The target is an RND efflux pump membrane fusion protein barrel-sandwich domain-containing protein from Flavobacterium sp.

Target sequence: MKNGTVSLPKAAVLSDETQEHLWIMKMTDKETAVKVPIKTGLESLGMIEILSPMLSPDDLILETGNYGLPDTAKVVIQK

Starting antibody Fv, with heavy (HC) and light (LC) chains each numbered sequentially: VH: QVQLKQSDAELVKPGASVKISCKASGYTFTEQFIHWVKQKPEQGLDWIGYIYPRKGKTKYNEKFKDKVTLTADKSSSTASMHLNSLTSEDSAVYFCKRARPGLQYWGQGTTLTVSS VL: DILMTQSHKFMSTSVGDRVSITCKASQDVDFYLAWYQQKPGRSPKVLIYSSDLRWTGVPDRFTGSGSGTDFTLTISNVQSEDLTDYFCQQSYVFPYTFGVGTKLELK

A model of the two together, with the target as the first chain:
């Protein structure tokens, strides 16, 4: 890994049926997630390196309930 | 090691049909899409379509939908392209490929010559 | 269909030079753009995917840039083996479409 890039669990990374387009669902507030297209790098040990865009450790990325959501989705986070 | 091995060159008469095959090895055949591309000298490349072997789902470029049928045989890990009603315009090199960003592999190509 | 235009069918260069090959999409394709190299009688070889990511084993002298509609493949320090055909492909929407190619040849 180079320059401290963020890696995400495989479950957070979504794709279209052809696997040509990859994205994640990133929370923008307490109840809204948005689709963020991504470029990925190395995959290792169930984690995938995110090369673009730049993510911070504080970003909240959906890992469950993320399949089939619209580009902007209202979500409920359950603990 | 991932390989896509295509069938040998074909010389066929106008009006005939042909099958071009693409045998996959080195990965799980049902997990990846197989795309097909036509290349004519001086005319560049055309994307023909894809097949998803797990479900047999296909998608065709509209310009080829009446010319081409794509199939996949899971037991032999082989994708096939069937071309019907051949004309000289079908003479080209045909490639199969896995077309996922970061996981692209091309077959070696199959030359089809349609000659009377 | 998205038209991919490579404005130069031929480009002349010398070994050691820097050359830039351009590709313009008729519509926004975001970063879903690949660059291929093809030698005569061979299958295409991917150089760049997602507009600027080098494929495994591709030398550092190959650099992709651009997004949206305007894309560039730059070859620094051109080597004799680089004197061949290059073309772009968009994979944003079906049907996927290719540029007609640019042949890089010795000046």

Every structure and binding outcome here comes from prediction rather than measurement.

What happens with HC K57->Y/R100->T? K57 forms a salt bridge with target E17, and R100 packs against and hydrogen-bonds to target Q19.

Result: Predicted binding is weaker than for the starting design, our baseline, and no reliable pose emerges. Losing positive charges beside an acidic loop may be the cost.

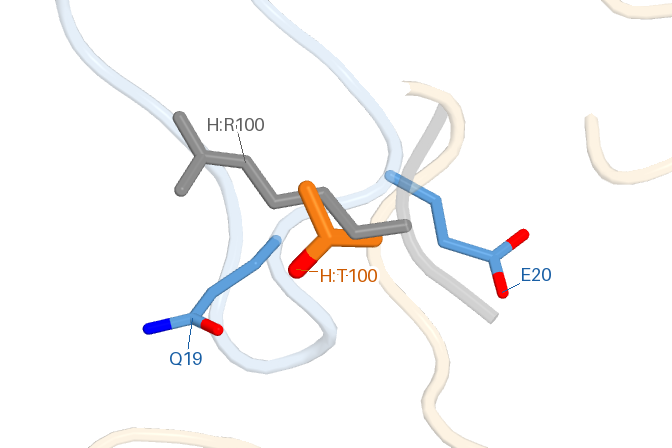
HC R100->T near target Q19 and E20, with the old side chain gray, the new one orange and the target blue. In every panel, a dashed line is a polar contact in that particular model; some don't hold up in repeat predictions, and the text doesn't count them.

How about HC P101->V with LC F31->Y/S50->G/S51->G? P101 rests on target E20, F31 lies against target P37 and K39, and both serines hydrogen-bond to K39.

Result: The variant underperforms in silico and cannot be placed with confidence. Glycines lack the serine hydroxyls and may loosen the loop holding K39, though the other substitutions could also contribute.

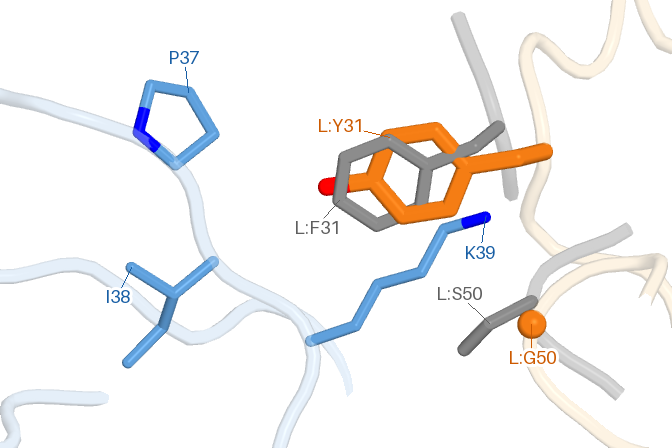
LC F31->Y/S50->G beside target P37, I38 and K39.

What does LC S50->Q/S91->Y/Y96->L do? S50 and S91 hydrogen-bond to target K39 and H21 respectively, through backbone atoms, while Y96 packs against target E20.

Result: Predicted binding weakens, leaving the pose uncertain. Larger side chains may crowd the serine sites, and leucine lacks the flat ring that covered E20.

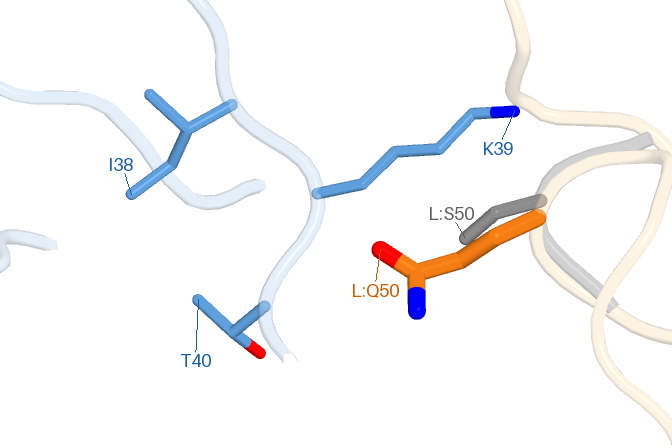
LC S50->Q beside target I38, K39 and T40.

Where does HC E31->D/P101->A with LC S91->T lead? E31 grazes target Q19, P101 contacts target E20, and S91 bonds to target H21.

Result: Predicted binding is about the same, so the baseline stays. D31 and T91 keep the old contacts. A101 touches target L22 and makes a backbone-to-backbone hydrogen bond with Q19, perhaps because alanine has the amide hydrogen that proline lacks. The contacts do not explain why no gain follows.

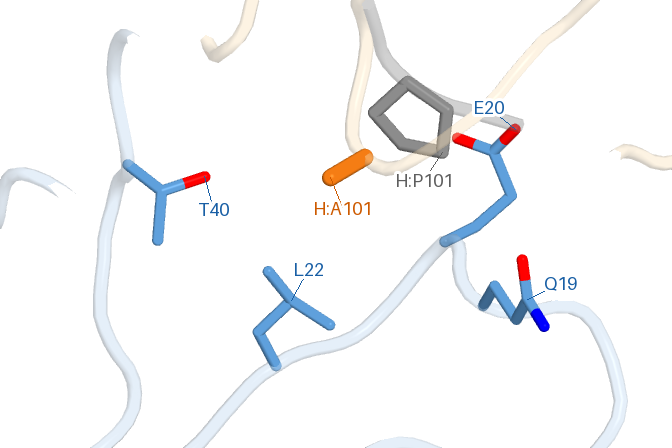
HC P101->A among target Q19, E20, L22 and T40.

What should we expect from HC Y50->P/P101->I with LC Y32->K/Y92->T? Y50 leans on target T18 and P101 on target E20. Y32 packs against target H21, which Y92 only brushes.

Result: This combination underperforms in silico, with no dependable pose. It strips aromatic rings from around the target loop and, like the valine variant, puts a branched residue at HC 101. Either could hurt.

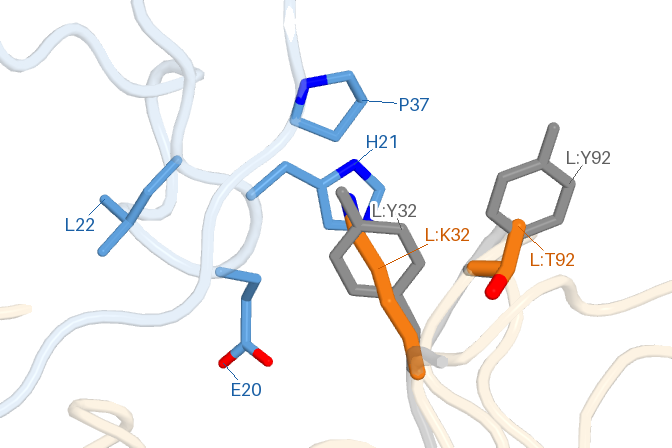
LC Y32->K/Y92->T, laid onto the earlier design's pose, near target E20, H21, L22 and P37.

How does HC Y50->N with LC F31->L/D52->T/Y96->L fare? Y50, F31 and Y96 pack against target T18, P37/K39 and E20 respectively, and D52 forms a salt bridge with K39.

Result: Predicted binding is weaker, and the complex is unresolved. Lost aromatic surface and the missing charge partner for K39 are both plausible causes.

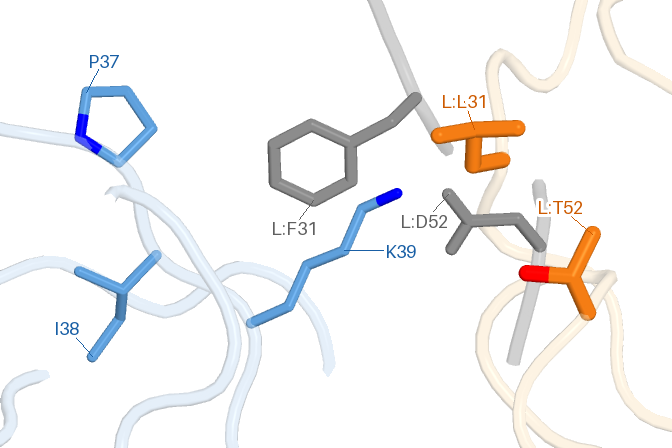
LC F31->L/D52->T beside target P37, I38 and K39.

What follows from HC F33->P alone? The phenyl ring sits against target E17 and T18.

Result: The variant performs on a par with the baseline in silico and is not kept. P33 packs against T18 and Q19. HC E31 gains a salt bridge with target K10 and a hydrogen bond to Q19, while HC H35 bonds to the T18 backbone. The ring seems dispensable, perhaps because these polar contacts compensate.

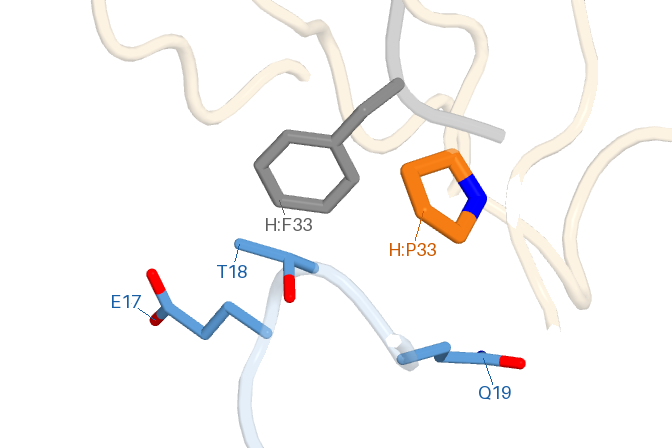
HC F33->P beside target E17, T18 and Q19.

And what of LC L53->D? The leucine packs against target K39 and L51.

Result: Predicted binding is weaker, with no trustworthy pose, and here a single substitution is responsible. Aspartate might seem a good partner for K39, but that lysine already has LC D52. The position probably needs a nonpolar surface against L51.

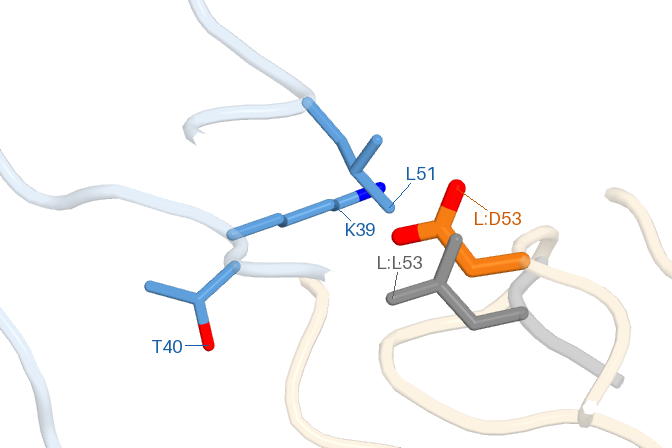
LC L53->D near target K39, T40 and L51.

What comes of HC F33->S/R100->Q with LC D52->Y? F33 covers target E17 and T18, R100 bonds to target Q19, and D52 pairs with target K39.

Result: In silico the variant underperforms, and its placement is unclear. Since proline is tolerated at HC 33, the lost charges are likelier suspects than the lost ring, although nothing separates them.

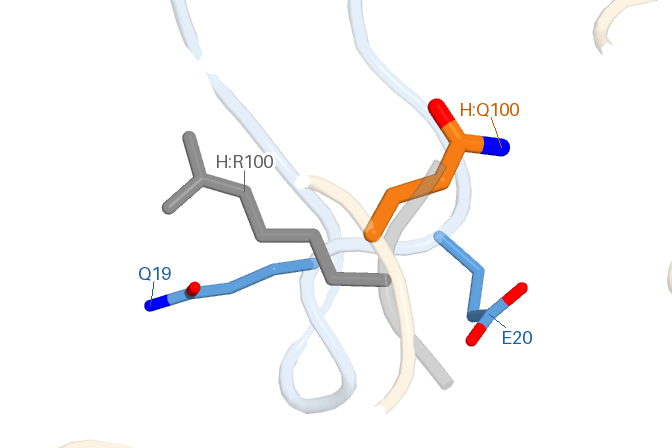
HC R100->Q, laid onto the earlier design's pose, near target Q19 and E20.

What is the effect of HC A99->H/P101->Y with LC Y49->N/L53->Y? A99 skims target E20, where P101 packs. Framework residue Y49 just reaches target T40, and L53 meets target K39 and L51.

Result: Again predicted binding is weaker, without a credible pose. Rings at HC 99 and 101 may leave too little room for the target loop, though the LC substitutions could matter too.

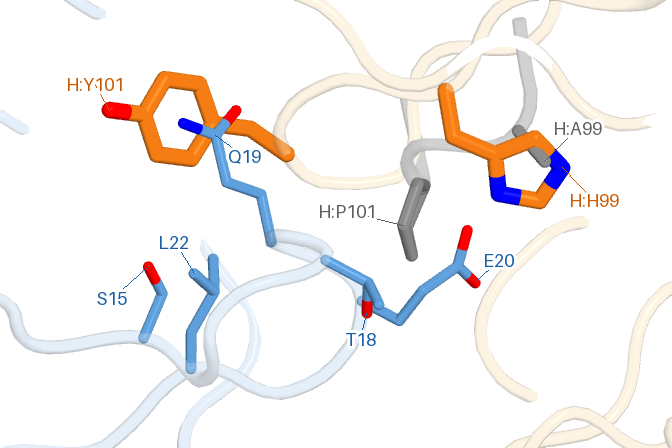
HC P101->Y/A99->H, laid onto the earlier design's pose, near target T18, Q19, E20 and L22.

How about HC F33->H with LC F31->W/L53->V? F33 contacts target E17 and T18, F31 contacts target P37 and K39, and L53 contacts K39 and target L51.

Result: The variant outperforms in silico and becomes the baseline. H33 hydrogen-bonds to the E17 backbone and to target Q19, W31 extends onto target I38, and V53 keeps L51 covered. HC E31 and R100 gain salt bridges with target K10 and E43, while HC Y50 and K57 lose packing. A polar ring on the loop and a broader ring on the strand may both help.

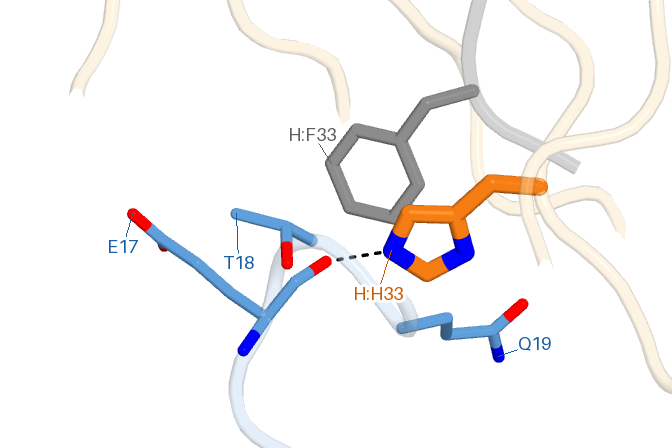
HC F33->H beside target E17, T18 and Q19.

What does HC Q32->Y do on this baseline? The glutamine makes only glancing contact with target Q19.

Result: Predicted binding is stronger, and the substitution is carried forward. Y32 hydrogen-bonds to target E43, and HC R100 now packs against target L22, although HC H33 loses a hydrogen bond to Q19. Tyrosine's longer reach probably turns a nearly idle position into a useful one.

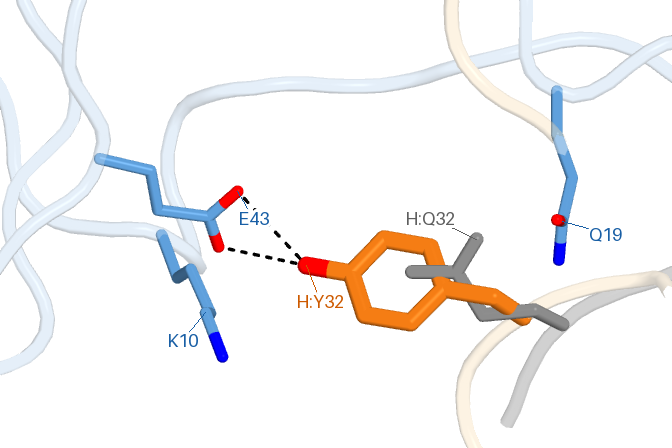
HC Q32->Y near target K10, Q19 and E43.

Where does HC P101->G with LC Y96->F take us? Both original residues pack against target E20.

Result: This pair outperforms in silico and becomes the baseline. G101 hydrogen-bonds through the backbone to target Q19 and E20, HC G102 also bonds to E20, and F96 covers target T18 as well as E20. The HC R100 salt bridge with target E43 and the LC S91 bond to target H21 are lost. Glycine may let the chains approach closely, consistent with alanine being tolerated and bulkier residues appearing only in weaker variants. F96 may share the credit.

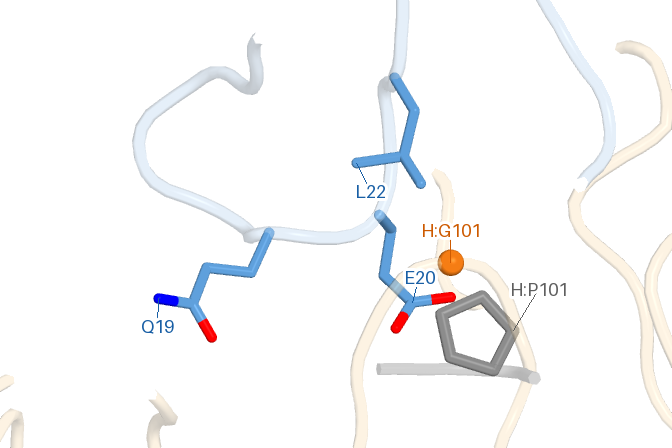
HC P101->G beside target Q19, E20 and L22.

What happens with HC E31->D/A99->S/R100->K? E31 pairs with target K10 and bonds to target Q19, but lies near the like-charged target E43. A99 grazes Q19 and target E20, and R100 packs against Q19.

Result: Predicted binding is essentially unchanged, and the baseline stands. D31 keeps its partners without crowding E43, S99 hydrogen-bonds to E20, and K100 packs against Q19 and target L22. LC S91 loses its own bond to E20, which may offset the gains.

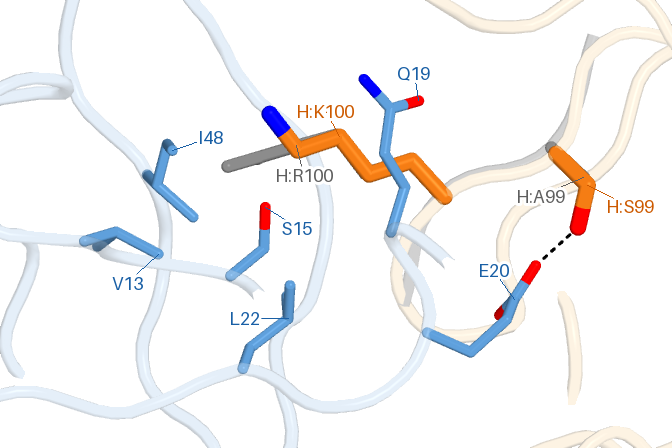
HC R100->K/A99->S near target Q19, E20 and L22.

What if HC A99->S/R100->K comes with LC S91->T/F94->L instead? A99 and R100 sit as just described, S91 bonds to and packs against target E20, and F94 lies against target E17 and T18.

Result: Predicted binding is stronger, and all the substitutions are kept. S99 and K100 repeat their new contacts, T91 packs against E20 and restores the backbone hydrogen bond to target H21, and L94 retains T18. HC H33 and Y50 bond to the E17 backbone, and H33 regains its bond to target Q19. Comparison with the previous variant points to the LC substitutions, or to keeping HC E31, without isolating any of them.

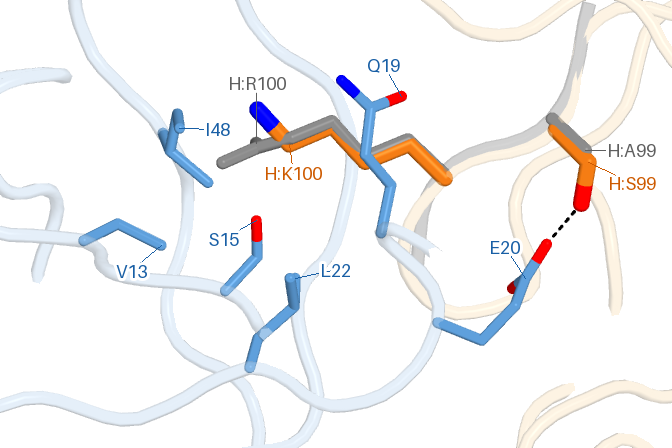
HC R100->K/A99->S near target Q19, E20 and L22.

This variant is the best overall, with a confidently modelled interface and far stronger predicted binding than the start: VH: QVQLKQSDAELVKPGASVKISCKASGYTFTEYHIHWVKQKPEQGLDWIGYIYPRKGKTKYNEKFKDKVTLTADKSSSTASMHLNSLTSEDSAVYFCKRSKGGLQYWGQGTTLTVSS VL: DILMTQSHKFMSTSVGDRVSITCKASQDVDWYLAWYQQKPGRSPKVLIYSSDVRWTGVPDRFTGSGSGTDFTLTISNVQSEDLTDYFCQQTYVLPFTFGVGTKLELK

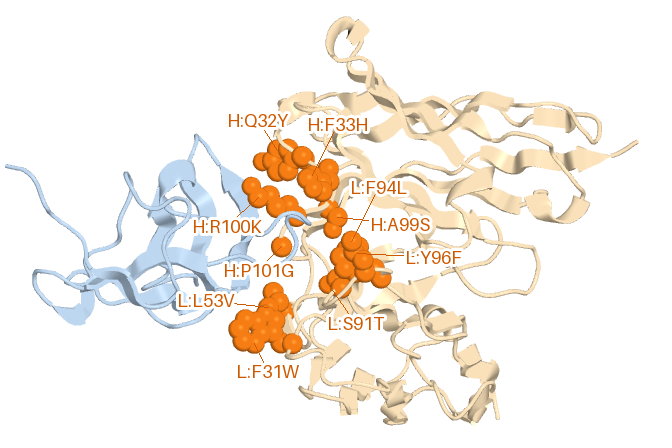
The final complex, with the target pale blue, the binder pale orange and side chains that differ from the start as orange spheres.

So what does this target want? The predictions favor hydrogen bonds along its E17–H21 loop, from histidine at HC 33, serine at HC 99 and the glycine backbone at HC 101 and 102. Aromatic rings at HC 50 and LC 32, 92 and 96 flank that loop, with a compact threonine at LC 91 and a long, positive side chain at HC 100. At the edges, HC E31, Y32 and K57 meet target K10, E43 and E17 respectively.

Around target K39, the predictions favor a broad ring at LC 31, serine at LC 50, an acid at LC 52 and a modest aliphatic residue at LC 53, facing target L51. The clearest thing to avoid is aspartate at LC 53. Bulk at HC 101, an uncharged residue at HC 100, loss of the LC 52 acid and leucine at LC 96 also look unfavorable, though each appears only alongside other substitutions.